Q: What surface does this 81-residue minibinder cover on its target, a lachrymatory-factor synthase-like protein from Impatiens glandulifera?

Target: MANIEVAEQKRWEGTTKSKINGVSKDRVWPFLADFFNWQTIFLAIESSVGVEGISGEIVCVRKVVLKPEASLGWEGKYSRWGFEKLVEIDHIRKWMRYEVLDNTFGCNNYEATITLLPLEGNSEGSELVWSFSLDPVEDGRSLDTMIAAYKANLESVSARVEQLFGIEENK

Starting binder: MEEGLTEEERLEAALRRLLMNAMRFQYELALKDMSPEELRKLLRRYLKSYVAREPKRVQRIFDRVFDEVFEEFRREVRARR

Here is the predicted structure of the unmutated complex.
């Protein structure tokens, strides 16, 4: 009998959250759903351009190019782009799931789920929840380092959304 | 027909279509309960980012046409009730 071994599955998984003050999940959602324009709310993204899609729909596959800061820390020749496929989206419950395909981020078998939740006891606020899963990265980064980077990115998204709605300017 | 600014006219028409479709998309998803004035300010800030990396010429066309497109969008929304 062939000895079939169960594959070692040491996946890296992480979840991070950020609060969005004064903007409900219903008002935040359209900006996340705009998959081909995430550079408008994600500071780390230089461009997020649609490369494949279904007629009448905005999302299918995008090419993301990151700004140099995060991707140049290794060798200075690190390319920082990726093709990303939107695989599920629920406009009512306000979550989406996407996968990273061919990329230079060091990501293999990467998927992420982004969920918007209401803030407990506060209908004027929301919480952005980002969960991801991938094979361990082989470029010297730790899972903790990736989680910290995602949290920082999420906090900048929250700040940008608050800015779009003028939260500190509302009386 | 053969105006001296045919290329600019094409750019403007394309931008107008892009903006109208984007306004419909954003509205349909979840922005239905905003006042028109709040919505105009929000959409101007958001959609300006679509052209932020384009030549200044394209950005000037955006600035010139945005309010007209928004008013067309508003009329379309009111016609739906």

A: Two binder helices and their connecting loop cover a largely helical patch, where the target's Pro30, Phe31, Leu164 and Phe165 lie among polar residues such as Arg27, Asp34 and Thr40. All structures and outcomes here are computed, with nothing measured in a lab.

Q: What happens with valine in place of the binder's Ala30?

A: Predicted binding is reduced. This loop alanine rests against the target's Asp26 and Pro30. With valine the binder has no reliable placement, perhaps because a branched side chain crowds the loop.

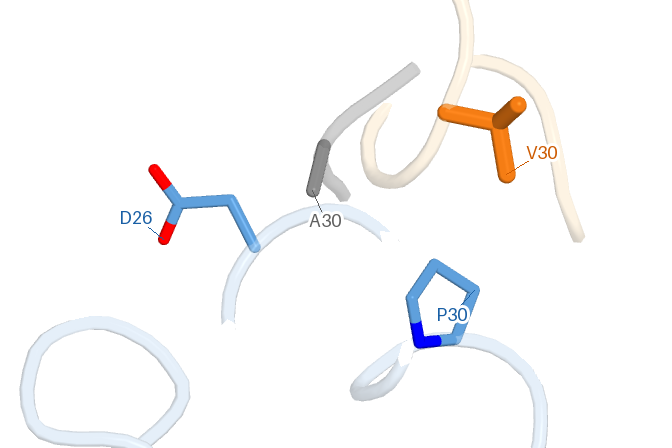
Valine (orange) in place of Ala30 (gray), with the target's Asp26 and Pro30 in blue. These views use one predicted model apiece and draw its polar contacts as dashes; the text goes by what most predictions agree on, which may be fewer bonds.

Q: And glutamine in place of Phe25, in the first helix?

A: Predicted binding is about unchanged, so the starting design remains the incumbent. Packing against the target's Ala33 and Asp34 gives way to a hydrogen bond with its Ser55 backbone, apparently an even trade.

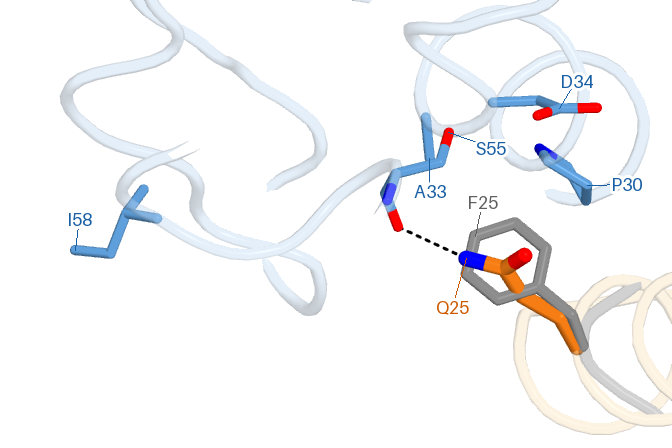
Glutamine in place of Phe25, with target Ala33, Asp34 and Ser55.

Q: What about leucine in place of Asp33, in the loop?

A: The predicted loss is large. Aspartate forms a salt bridge with the target's Arg27, which uncharged leucine cannot do, and the binder's position becomes uncertain.

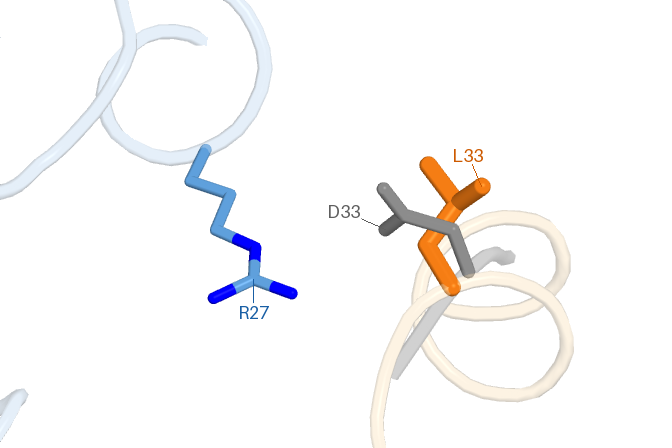
Leucine in place of Asp33, overlaid on the earlier pose, with target Arg27.

Q: How does asparagine in place of Phe25 fare?

A: It is predicted to bind worse. The ring that covers the target's Ala33 and Asp34 is gone, and no dependable complex emerges. Asparagine may be too short for the compensating bond that glutamine makes.

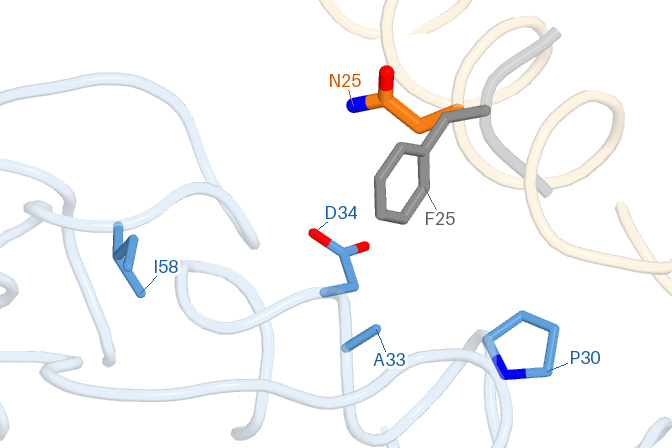
Asparagine in place of Phe25, with target Ala33 and Asp34.

Q: Isoleucine in place of Glu38, in the second helix?

A: The modelled interaction gets much weaker, with no clear docking arrangement. Glutamate only grazes the target's Arg27, so direct contacts don't explain this, though lost charge attraction might contribute.

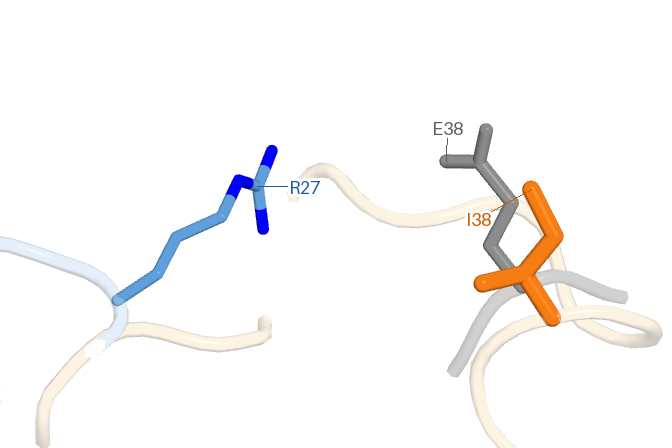
Isoleucine in place of Glu38, with target Arg27.

Q: What does leucine in place of Gln26 do?

A: It brings a large predicted gain and becomes the incumbent. This first-helix position gives up a hydrogen bond to the target's Pro30 backbone but packs against both Pro30 and Phe31, suggesting that the spot prefers a nonpolar partner. The binder's Arg45 also gains a backbone hydrogen bond with target Arg160.

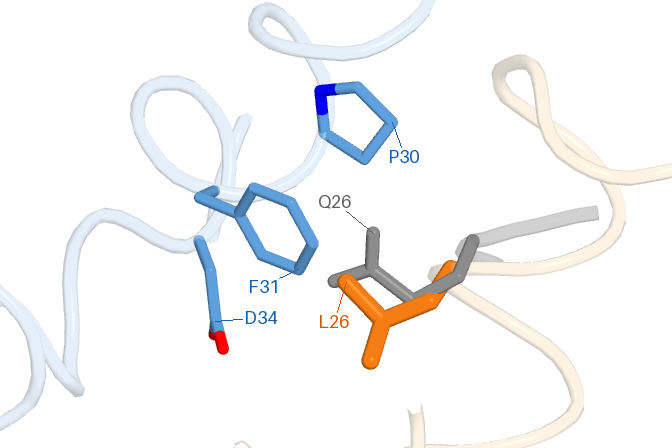
Leucine in place of Gln26, with target Pro30 and Phe31.

Q: With Leu26 carried forward, what about valine in place of Leu42?

A: Predicted binding holds about level, and the incumbent stays. From the second helix, leucine reaches the target's Phe31, Leu164 and Phe165. Valine keeps only Phe165, which seems to suffice.

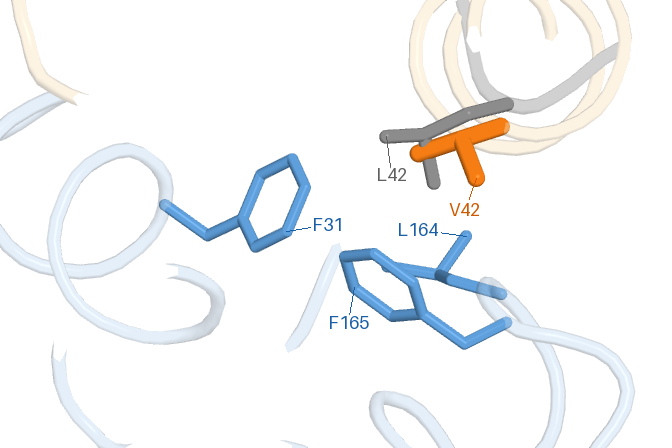
Valine in place of Leu42, with target Phe31, Leu164 and Phe165.

Q: And histidine in place of Tyr50, further along that helix?

A: Predicted binding is sharply reduced. Tyrosine hydrogen-bonds to the target's Asp34 and Asn37 and lies against Asn37 and Thr40. The variant cannot be placed with confidence, possibly because histidine falls short of those partners.

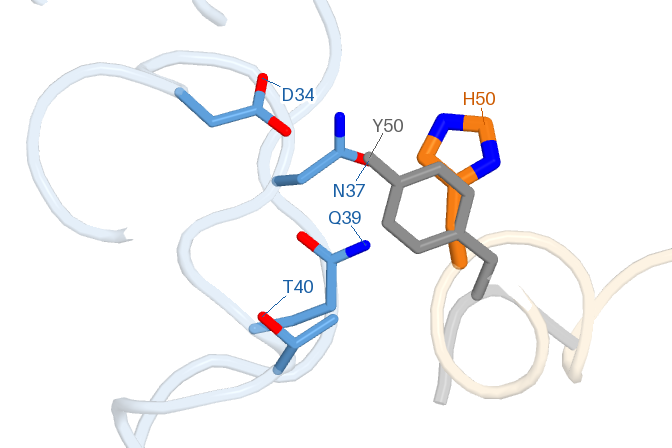
Histidine in place of Tyr50, with target Asp34, Asn37 and Thr40.

Q: Asparagine in place of Leu42?

A: This is predicted to bind far worse, with no settled pose. A polar amide probably suits the target's Phe31, Leu164 and Phe165 poorly. Since valine is tolerated, hydrophobic character appears to matter more than size.

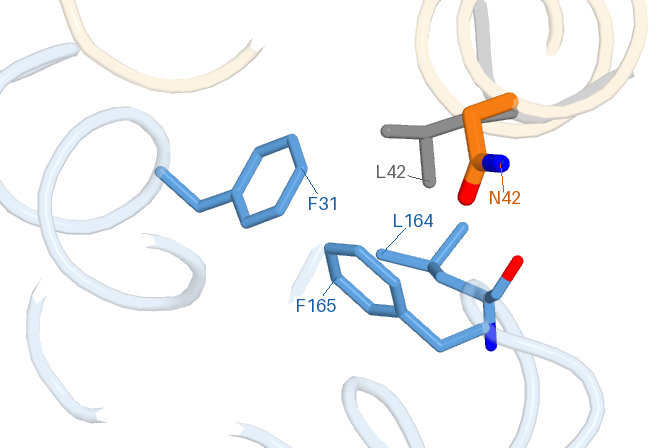
Asparagine in place of Leu42, overlaid on the earlier pose, with target Phe31, Leu164 and Phe165.

Q: How about tyrosine in place of Asp33?

A: The modelled interaction weakens greatly, leaving the binder's placement in doubt. Like leucine, tyrosine removes the charge that pairs with the target's Arg27, which points to the salt bridge as important.

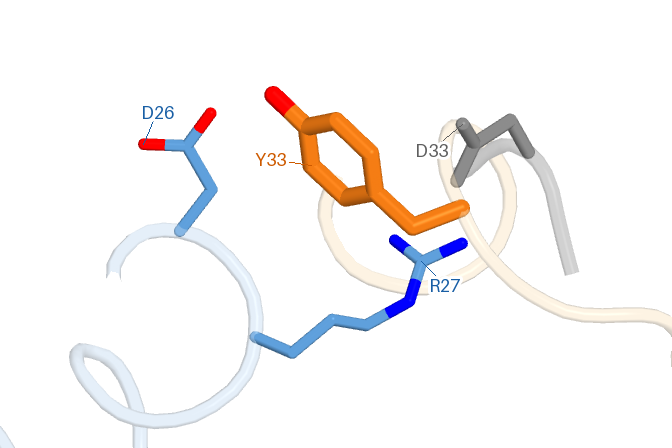
Tyrosine in place of Asp33, overlaid on the earlier pose, with target Asp26 and Arg27.

Q: What comes of leucine in place of Ser49, in the second helix?

A: Predicted binding is improved, making this the incumbent. Serine touches the target's Thr40 and hydrogen-bonds to its Arg160, while leucine packs against both. The added nonpolar contact seems to outweigh losing that bond and the one between binder Arg45 and target Arg160.

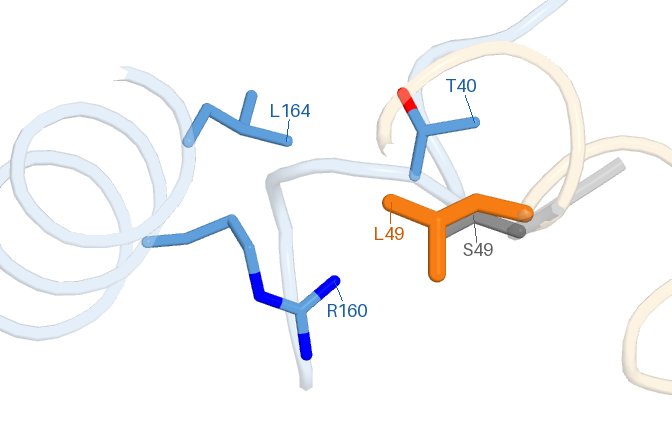
Leucine in place of Ser49, with target Thr40 and Arg160.

Q: Keeping Leu49, what about tyrosine in place of Leu26?

A: A large predicted loss follows. Leucine rests on the target's Pro30, whereas tyrosine also reaches Phe31 and Asp34, hydrogen-bonding to Asp34 and the Pro30 backbone. Yet binder Ala30 loses a backbone hydrogen bond with target Arg27, and binder Leu49 leaves target Arg160. The bulky ring may disturb the fit elsewhere.

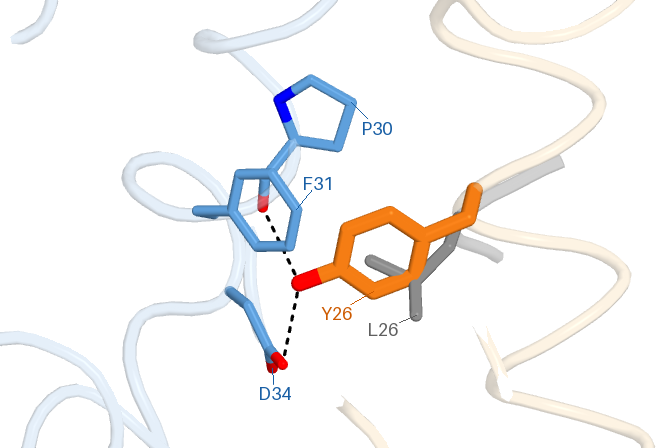
Tyrosine in place of Leu26, with target Pro30, Phe31 and Asp34.

Q: And valine in place of Leu42 on this incumbent?

A: Predicted binding is again essentially unchanged, so leucine stays. Valine retains only the target's Phe165, which binder Met34 now also contacts, while binder Ala30 loses its bond with target Arg27.

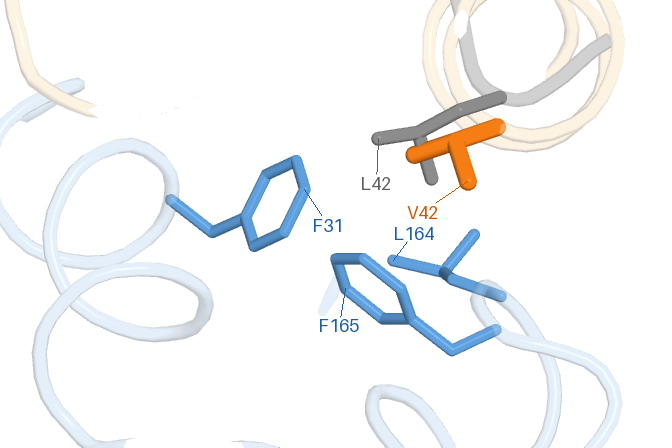
Valine in place of Leu42, with target Phe31, Leu164 and Phe165.

Q: Glutamine in place of Met34, in the loop?

A: The modelled interaction gets weaker. Methionine lies against the target's Arg27, whereas glutamine merely brushes Arg27 and Phe165, and binder Ala30 loses its backbone bond. A more polar side chain may seat the loop less well.

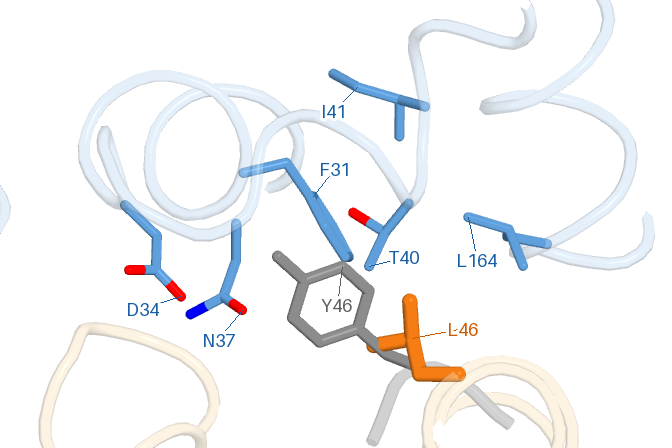
Glutamine in place of Met34, with target Arg27 and Phe165.

Q: What does the trial of leucine in place of Tyr46 show?

A: Predicted binding falls steeply, with no trustworthy pose. This second-helix tyrosine packs against the target's Phe31, Thr40 and Leu164 and hydrogen-bonds to Asp34 and Thr40. Leucine lacks both ring and hydroxyl, so either could matter.

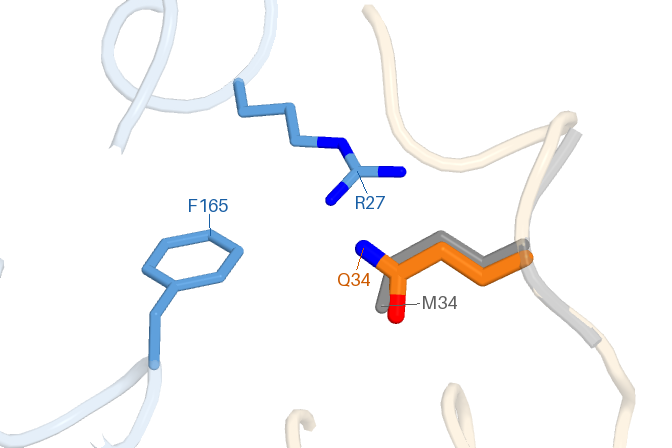
Leucine in place of Tyr46, with target Phe31, Asp34, Thr40 and Leu164.

Q: Tyrosine in place of Ala30?

A: It is predicted to bind worse. Tyrosine keeps the target's Asp26, reaches Trp29 and Lys94, and bonds to the His91 backbone, but gives up Pro30 and Arg27. Those original contacts may be worth more.

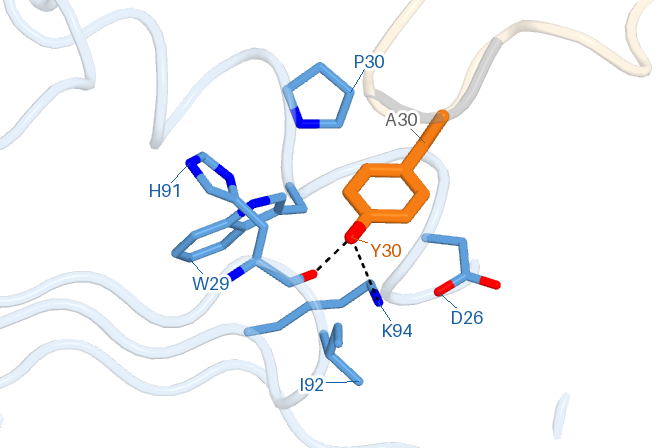
Tyrosine in place of Ala30, with target Asp26, Trp29, His91 and Lys94.

Q: How about valine in place of Arg45, in the second helix?

A: The predicted loss is large. Arginine hydrogen-bonds to the target's Leu164 backbone, while valine only packs against Leu164, Phe165 and Glu168. The binder shifts, taking its Leu26 and Leu29 off target Pro30, so that bond may anchor the pose.

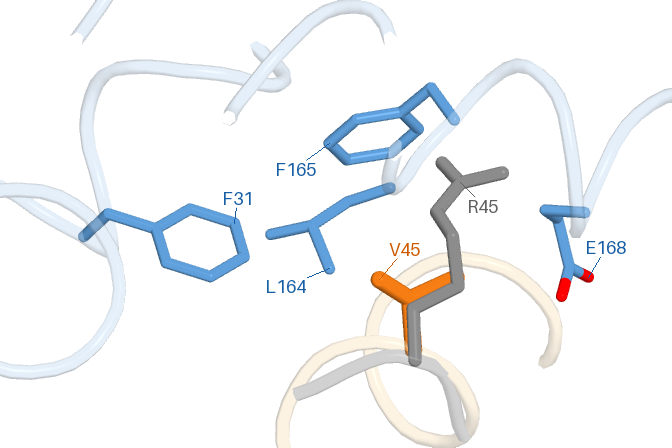
Valine in place of Arg45, the old binder overlaid on the new pose, with target Leu164, Phe165 and Glu168.

Q: And glycine in place of Ala30?

A: The modelled interaction gets stronger, and the edit is kept. Glycine only skims alanine's target partners, Asp26, Arg27 and Pro30, but binder Leu26, Leu31 and Met34 gain packing against target Phe31, Arg27 and Phe165 respectively. Less bulk or more backbone freedom may let the loop settle.

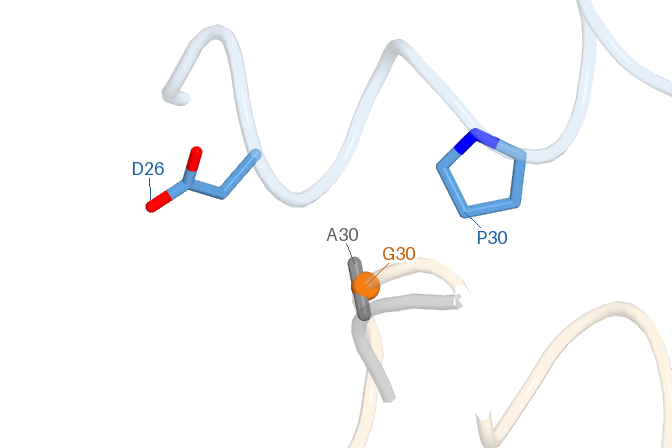
Glycine in place of Ala30, with target Asp26 and Pro30.

Q: Which design ranks best overall?

A: The one carrying Leu26, Gly30 and Leu49, which is predicted to bind far better than the start.

Its sequence: MEEGLTEEERLEAALRRLLMNAMRFLYELGLKDMSPEELRKLLRRYLKLYVAREPKRVQRIFDRVFDEVFEEFRREVRARR

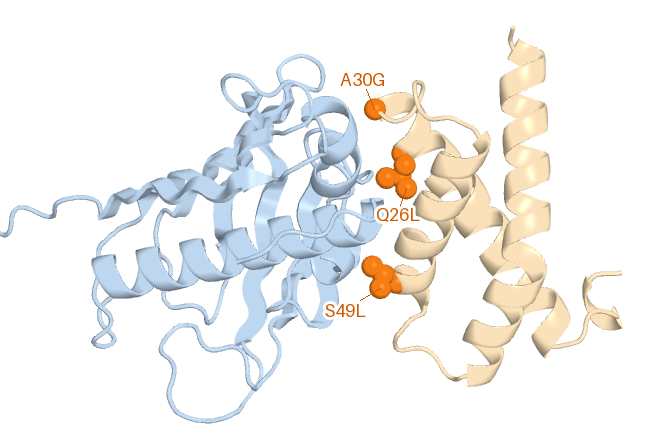
The final complex, with the target pale blue, the binder pale orange and side chains that differ from the start as orange spheres.

Q: What does this target want from a binder?

A: The predictions favor leucine at binder position 26 against target Pro30 and Phe31, leucine or valine at 42 against target Phe165, and leucine at 49 against target Thr40. They also favor keeping the binder's polar anchors: Tyr46 and Tyr50 for target Asp34, Arg45 for the target's Leu164 backbone, and Asp33 for target Arg27. Elsewhere in the binder they prefer Gly30, Met34 and Glu38, and accept phenylalanine or glutamine at 25. They disfavor bulk at 30, tyrosine at 26, asparagine at 25 or 42, and loss of the acidic side chains near target Arg27.